Mutating a minibinder against bacterial ATP synthase subunit delta

The binder covers a surface of bacterial ATP synthase subunit delta made of helices and their connecting loops, where hydrophobic side chains lie among charged ones. Against it, the 66-residue minibinder presents a helix and three strands. All structures and binding changes here are computed by a model, not measured.

Target sequence: MLKGTALAKRVVKVLLNKLEGNTTEQVKFLEFLKILSELYRKNKPFRDLVLNEEIPLEDKEKFFEDFVQRLDLENKQLAKELLVFLTKNHGFKYLSLVIRAYQYELENVLGTVKAEIESASELPQEIKDNLVKVLERKLGKKVETTFAVNPELIGGFVVKTTSFVVDASVKNLLKELAMKI

Starting binder: WNFRFFSSSLREFAARFRLLKVKYTKKGGERKVRYVFEVDGKLYLYERGKPKVEISEEELEKILKE

Folding the sequences together gives this model.
Amino acid sequence: MLKGTALAKRVVKVLLNKLEGNTTEQVKFLEFLKILSELYRKNKPFRDLVLNEEIPLEDKEKFFEDFVQRLDLENKQLAKELLVFLTKNHGFKYLSLVIRAYQYELENVLGTVKAEIESASELPQEIKDNLVKVLERKLGKKVETTFAVNPELIGGFVVKTTSFVVDASVKNLLKELAMKI
Amino acid sequence: WNFRFFSSSLREFAARFRLLKVKYTKKGGERKVRYVFEVDGKLYLYERGKPKVEISEEELEKILKE
Repeated sequence: MLKGTALAKRVVKVLLNKLEGNTTEQVKFLEFLKILSELYRKNKPFRDLVLNEEIPLEDKEKFFEDFVQRLDLENKQLAKELLVFLTKNHGFKYLSLVIRAYQYELENVLGTVKAEIESASELPQEIKDNLVKVLERKLGKKVETTFAVNPELIGGFVVKTTSFVVDASVKNLLKELAMKI
Repeated sequence: WNFRFFSSSLREFAARFRLLKVKYTKKGGERKVRYVFEVDGKLYLYERGKPKVEISEEELEKILKE
């Protein structure tokens, strides 16, 4: 059985990864988690269904399918898999923790990405502006940049972001710039 | 306000579905699982091993008294 923090981290990671590139659906899944939390707190028949280990999973899944089919979610299979996971791992009692962790990470995904760009020599302003545009297009978010010179680089650029490190090769960045020029 | 509209839409869909009763019994090694739910004003009964069927309010009343 997973601890509450570990369960929450796993759920958040899986959901945001499976829904990567679909911000609308990621936001809808935050609301789905809130609906599940309310259902668990306020509906005794639902608690009776998901908490009773004597009820076969197959019978629980029939209900989950009926419930999920009515929801305005694109990824209904993922919604059903989440319900099964919470049932198997006794995770419904941790939904408030899951929701807070999900919202925190979703706000990071939706927020402005901060990027440090290191180059071997000072870049012309036109190149800096184009790099920002390329990064924003590639990441799908606004990017706040800081430019630094690192003479130890032979050539090219190193891009570091607050969420994950994107190391773009000289070839890829030059290709993107050539297409704009 | 766009977030408000999205939130209402998903909750509105969820509100059209209500789980009303769950009953589990085990006699002589046989498991009986039953649940009743409402969808868009219609009542449905699920029983293990049988197709889901629509039921009347009178049938619901009997089930709720069990």

Each candidate is made from the best design so far and compared with it. Mutations are always in the binder, and target residues are marked as such.

1. Q: Binder helix residue Ser7 hydrogen-bonds to target Glu31, and Arg11 forms salt bridges with target Glu31 and Glu38. Is Ser7→Asp + Arg11→Gln bad news for binding? A: Yes, the prediction is bad news. Asp7 finds no steady partner, Gln11 only grazes target Ile35, and the binder shifts. Adding a negative charge and removing a positive one probably suits this acidic patch poorly.

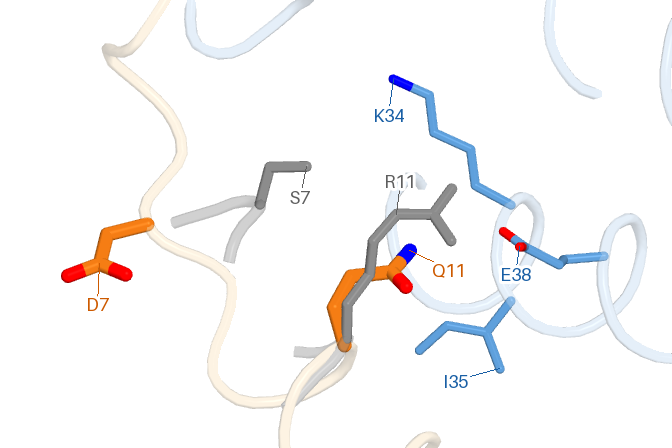
Ser7→Asp + Arg11→Gln near target Lys34, Ile35 and Glu38, with the old binder laid onto the new pose, old side chains gray, new ones orange and target residues blue. The close-ups each come from a single predicted structure, whose polar contacts are dashed; the text counts only contacts that most of the models share.

2. Q: Leu20, in the binder's first strand, brushes target Pro45, and loop residue Asp40 brushes target Arg70. Does the Leu20→Ala + Asp40→Glu variant lose affinity? A: Yes, a large loss is predicted. The model cannot place the binder reliably, which such marginal contacts do not explain.

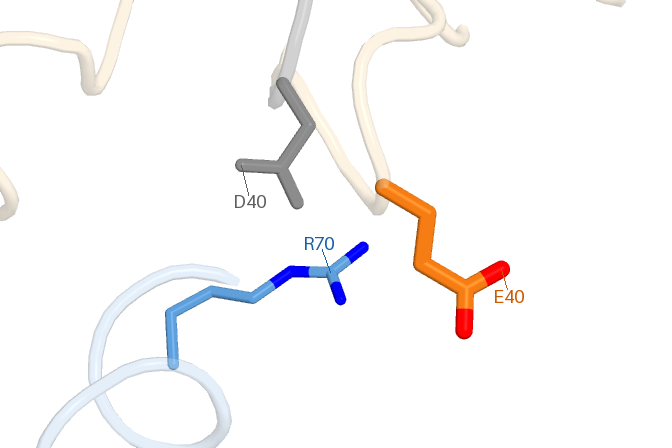
Asp40→Glu near target Arg70, with the variant laid onto the earlier design's pose.

3. Q: Ser7 hydrogen-bonds to target Glu31, while Val33, in the second strand, rests on target Ile55 and Asp59. What is the expected affinity change for Ser7→His + Val33→Asn? A: A large predicted decrease, with no dependable binding position. Histidine may crowd the helix, or polar asparagine may sit poorly against target Ile55; the pairing leaves the cause open.

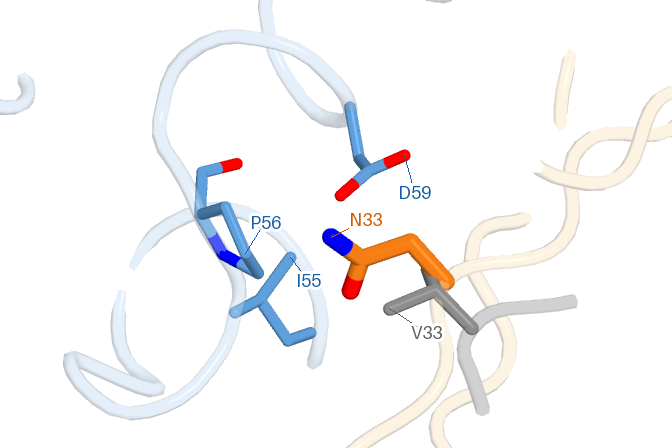
Val33→Asn near target Ile55, Pro56 and Asp59, with the variant laid onto the earlier design's pose.

4. Q: In the second strand, Arg31 touches target Pro56. Tyr35 lies on target Phe63 and hydrogen-bonds to target Asp66 and the backbone of target Lys62 and Phe63. Is Arg31→Lys + Tyr35→Ile worth synthesizing for tighter binding? A: Yes, it is predicted to bind better and becomes the best design so far. Lys31 keeps target Pro56, and Ile35 keeps target Phe63 without the hydrogen bonds. Binder Phe13 and Phe37 gain target Phe67 and Phe63, respectively, while Leu10 loses target Phe32 and Ile35, and Phe17 loses target Asp66. A smaller hydrophobic side chain may let the neighboring rings settle closer, though neither mutation is tested alone.

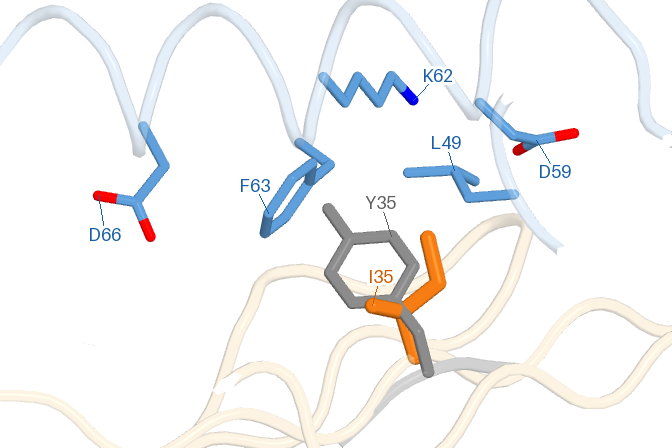
Tyr35→Ile among target Leu49, Asp59, Lys62, Phe63 and Asp66.

5. Q: Helix residue Ser8 has no lasting contact with the target. Does Ser8→Ile make the association less stable? A: No, predicted stability is about the same, and the mutation is not kept. Binder Phe17 picks up target Leu39, but Ile8 itself finds no steady partner, so its extra hydrophobic surface probably goes unused.

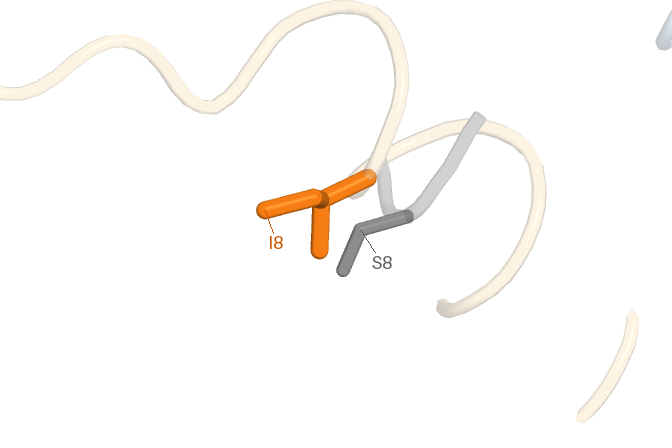
Ser8→Ile, with no target residue close enough to be drawn.

6. Q: Phe3, early in the helix, sits against target Val27. What is the impact of Phe3→Tyr on binding strength? A: Predicted strength is essentially unaffected, so Phe3 stays. Tyr3 adds target Gln103 and Leu110, and binder Arg48 gains a salt bridge to target Glu58. This edge seems to accept either ring, and extra contacts need not bring a gain.

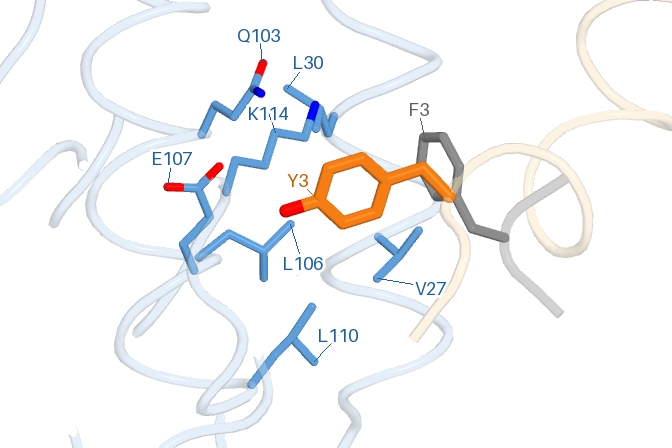
Phe3→Tyr near target Val27, Gln103, Glu107 and Leu110.

7. Q: Ser8 has no steady partner, whereas loop residue Arg48 forms a salt bridge with target Asp59. Is Ser8→Ile + Arg48→His bad news for binding? A: Yes, modelled binding weakens. Ile8 still engages nothing, and His48 meets target Asp59 with a hydrogen bond in place of the salt bridge. Since Ser8→Ile alone was neutral, the likely cause is exchanging arginine's charge for a shorter, mostly uncharged side chain.

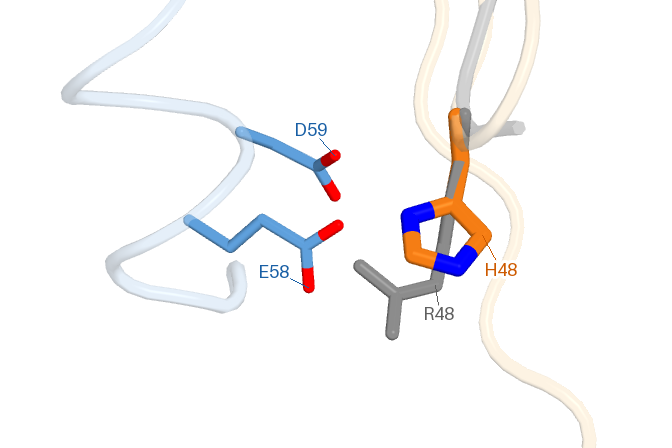
Arg48→His near target Glu58 and Asp59, with the old binder laid onto the new pose.

8. Q: Tyr24, in the first strand, covers target Glu54 and Ile55. Phe37, in the second, covers target Phe63 and Asp66. Does Tyr24→Ile + Phe37→His lose affinity? A: Yes, computed affinity falls sharply. Ile24 retains only target Ile55, and His37 only target Phe63. Among other rearrangements, binder Leu19 loses its backbone hydrogen bond to target Asn43, and Val22 trades target Pro45 for Ile55. Shrinking both side chains may loosen the sheet's fit.

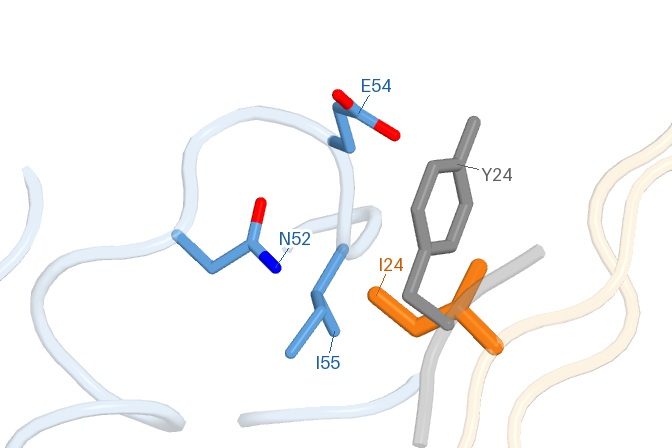
Tyr24→Ile near target Asn52, Glu54 and Ile55.

9. Q: In the best design so far, Ser7 nestles against target Glu31. What affinity change is expected for Ser7→Thr? A: None to speak of is predicted, and serine stays. Thr7 keeps target Glu31 and also reaches target Val27. Threonine preserves a small side chain with a hydroxyl, which may be all this spot needs.

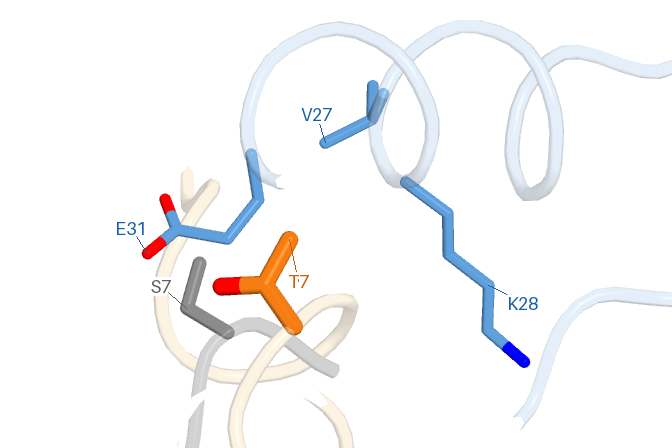
Ser7→Thr near target Val27, Lys28 and Glu31.

10. Q: Ser7 touches target Glu31, and Leu20 skims target Pro45. Is Ser7→Gly + Leu20→Met worth making if the goal is tighter binding? A: No, it is predicted to bind far worse. Met20 remains peripheral, Gly7 has no steady contact, the binder moves, and its Phe6 leaves target Thr24. Glycine removes a side chain and may destabilize the helix, but methionine could also contribute.

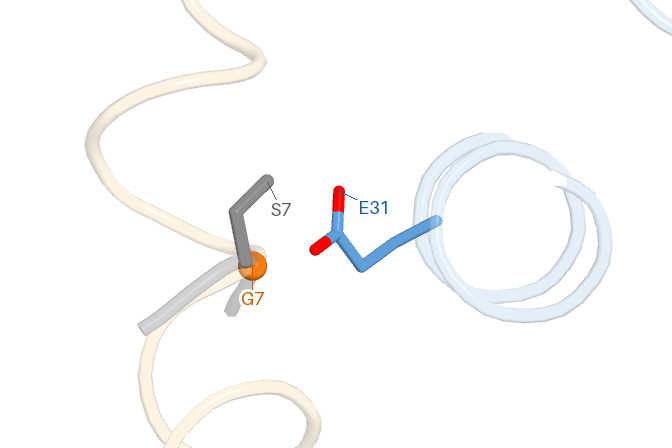
Ser7→Gly near target Glu31.

11. Q: The ring of Tyr24 spans Glu54 and Ile55 in a target loop. Does Tyr24→Thr make the association less stable? A: Yes, it is predicted to be much less stable, and no convincing binding arrangement emerges. This single mutation marks Tyr24 as important. Like isoleucine in candidate 8, threonine is probably too short to cover the loop as the ring does.

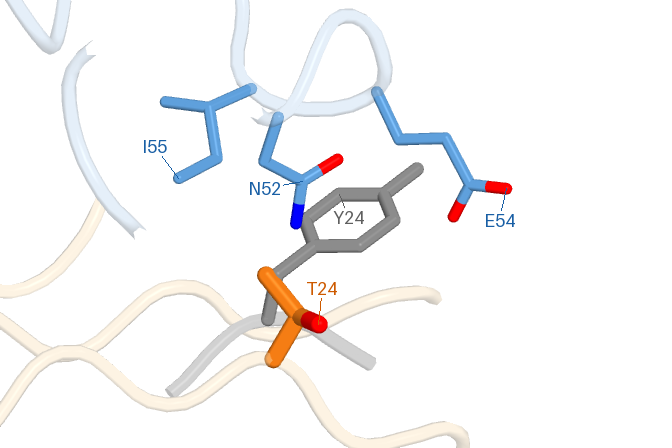
Tyr24→Thr near target Asn52, Glu54 and Ile55.

12. Q: Leu20 makes glancing contact with target Pro45, and Val39, in the second strand, leans on target Arg70. How does Leu20→Met + Val39→Thr affect binding strength? A: Predicted strength decreases. Both positions keep their partners, and binder Phe17, Leu19 and Tyr24 even gain target Leu39, Leu49 and Pro56, respectively. The contacts do not explain the decline. Every candidate replacing Leu20 has fared worse, but always with a second mutation.

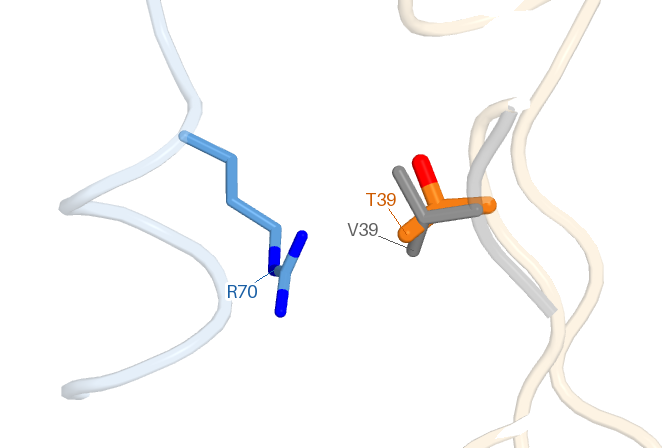
Val39→Thr near target Arg70, with the old binder laid onto the new pose.

13. Q: Leu19, in the first strand, fits against target Pro45, Phe46 and Phe63, and its backbone hydrogen-bonds to target Asn43. Is Leu19→Phe bad news for binding? A: Yes, very bad news in the model. Phe19 keeps the hydrogen bond and reaches target Leu39 and Phe67, but leaves target Pro45. Binder Phe17 loses target Phe63, Val39 loses target Arg70, and Tyr46 loses its hydrogen bond to target Asp59, although Tyr24 gains one to the backbone of target Glu54. The rigid ring probably fills this hydrophobic pocket at the expense of the surrounding fit.

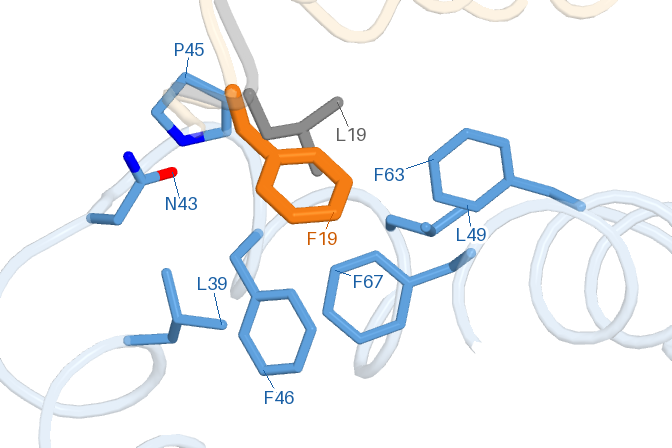
Leu19→Phe among target Leu39, Pro45, Phe46, Phe63 and Phe67, with the old binder laid onto the new pose.

14. Q: Lys21, also in the first strand, scarcely reaches target Pro45. Does the Lys21→Trp variant lose affinity? A: Yes, a loss is predicted. Trp21 gets no better grip on target Pro45, while binder Phe6 and Ser7 lose target Thr24 and Glu31. The large ring appears to find nothing to fill, and the local contacts do not show why the helix is affected.

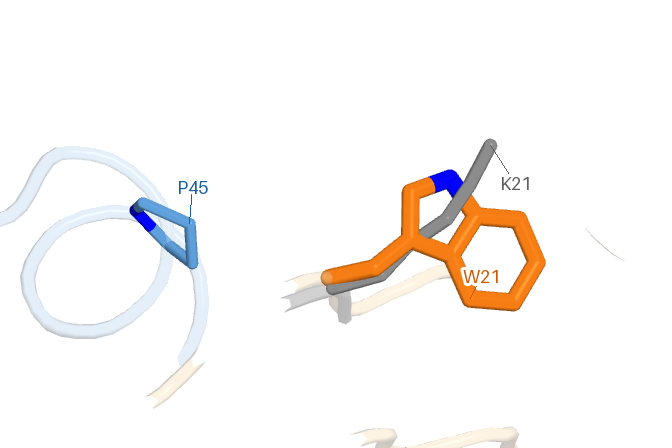
Lys21→Trp near target Pro45.

15. Q: Helix residue Phe13 contacts target Phe67, Arg70 and Leu71, while Leu19 sits against target Pro45, Phe46 and Phe63. What is the expected affinity change for Phe13→Val + Leu19→Met? A: The model predicts a decrease. Met19 preserves leucine's contacts, but Val13 no longer reaches target Phe67. Among other changes, binder Ile35 loses target Phe63, and Tyr44 gains a hydrogen bond to target Arg70. Thinner coverage of the target's aromatic patch is a plausible cause, though the mutations cannot be separated.

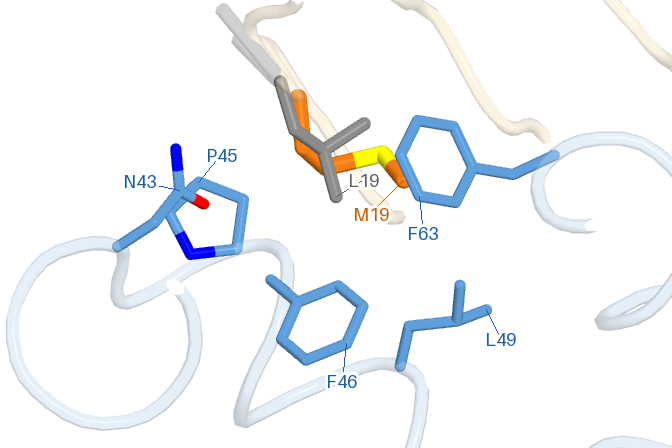
Leu19→Met among target Asn43, Pro45, Phe46, Leu49 and Phe63.

16. Q: Phe37 lies across target Phe63 and Asp66. Is Phe37→His alone worth synthesizing for tighter binding? A: No, it is expected to bind worse. His37 loses target Phe63 and only grazes target Asp66, although binder Phe17 gains target Arg70. The smaller, more polar ring probably suits this hydrophobic surface less well. The steeper fall in candidate 8 suggests that Tyr24→Ile added a cost of its own there.

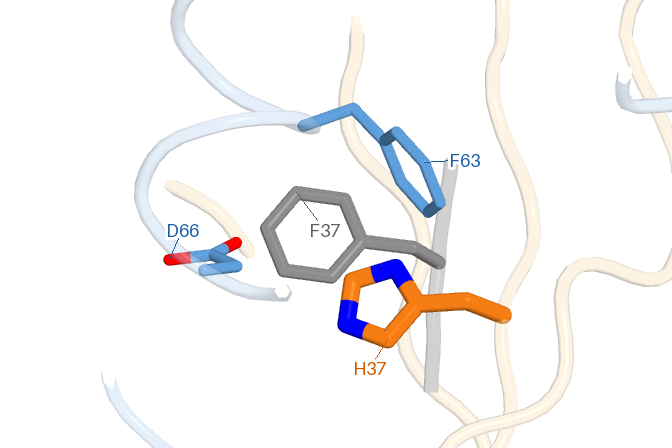
Phe37→His near target Phe63 and Asp66.

17. Q: Loop residue Lys52 forms a salt bridge with target Asp66 and lies close to the positive charge of target Arg70. Does Lys52→Ile make the association less stable? A: No, it is predicted to become more stable, and this is now the best design so far. Ile52 rests on target Asp66, while binder Phe17 gains target Leu39 and Leu19 gains target Leu49. Relieving the repulsion from target Arg70 may outweigh losing the salt bridge.

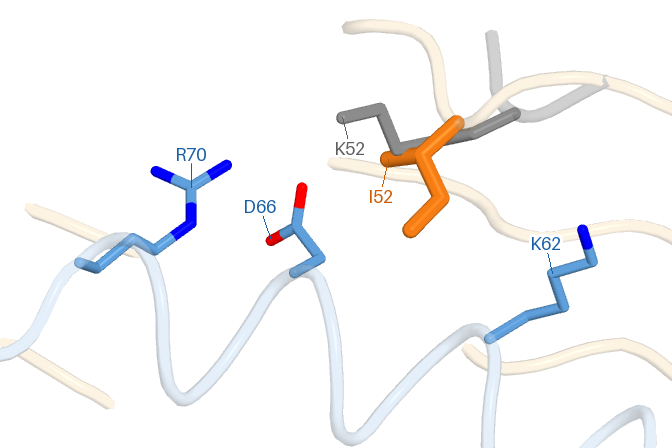
Lys52→Ile near target Lys62, Asp66 and Arg70.

18. Q: Phe13 meets target Phe67, Arg70 and Leu71, and Ile52 meets target Asp66. What does Phe13→Met + Ile52→Phe do to binding strength? A: Computed strength decreases greatly. Met13 holds only target Leu71, while Phe52 touches target Lys62 as well as Asp66. Despite gains elsewhere, binder Ser9 loses target Asp72, and the Phe17 and Leu19 contacts just acquired disappear. As in candidate 15, losing the ring at position 13 may be costly, but the bulk of Phe52 could also disturb the fit.

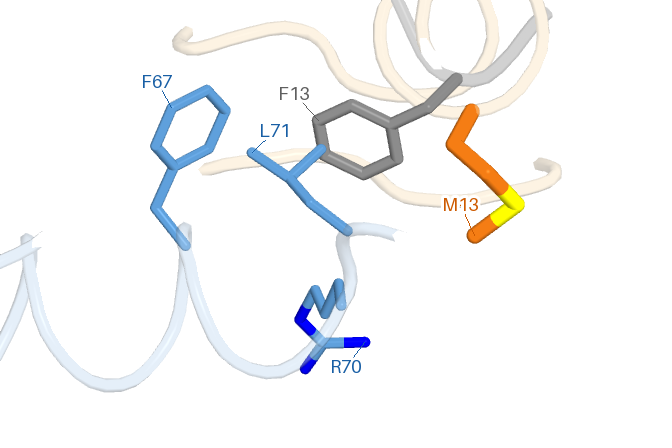
Phe13→Met near target Phe67, Arg70 and Leu71.

The best design overall is candidate 17, carrying Arg31→Lys + Tyr35→Ile + Lys52→Ile. It is predicted to bind far better than the starting binder, with a confidently modelled interface.

Final binder: WNFRFFSSSLREFAARFRLLKVKYTKKGGEKKVRIVFEVDGKLYLYERGKPIVEISEEELEKILKE

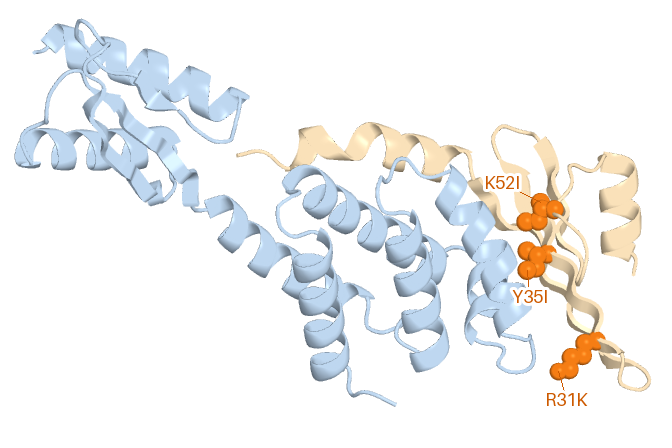
The whole final complex, with the target pale blue, the binder pale orange and the side chains that differ from the start shown as orange spheres.

What does this target want from a binder? The predictions favor closely fitted hydrophobic side chains over target Leu39, Pro45, Phe46, Leu49, Phe63 and Phe67, supplied by binder Phe13, Phe17, Leu19, Val22, Ile35 and Phe37. Single mutations support leucine over phenylalanine at position 19, phenylalanine over histidine at 37, and a tyrosine at 24 to cover target Glu54 and Ile55. The evidence for Phe13 and Ile35 comes only from paired mutations, and Phe17, Val22 and the well-packed helix residue Leu10 are never varied.

Around this core, the predictions favor serine or threonine at binder position 7, Arg48 facing target Glu58 and Asp59, and, less certainly, Arg11 facing target Glu31. Position 52, near both target Asp66 and Arg70, does better with uncharged isoleucine than with lysine. The changes to avoid, by these predictions, are shrinking the aromatic contacts, crowding the Leu19 pocket, removing positive charge opposite acidic patches, and adding bulk at position 21, where the target offers little to touch.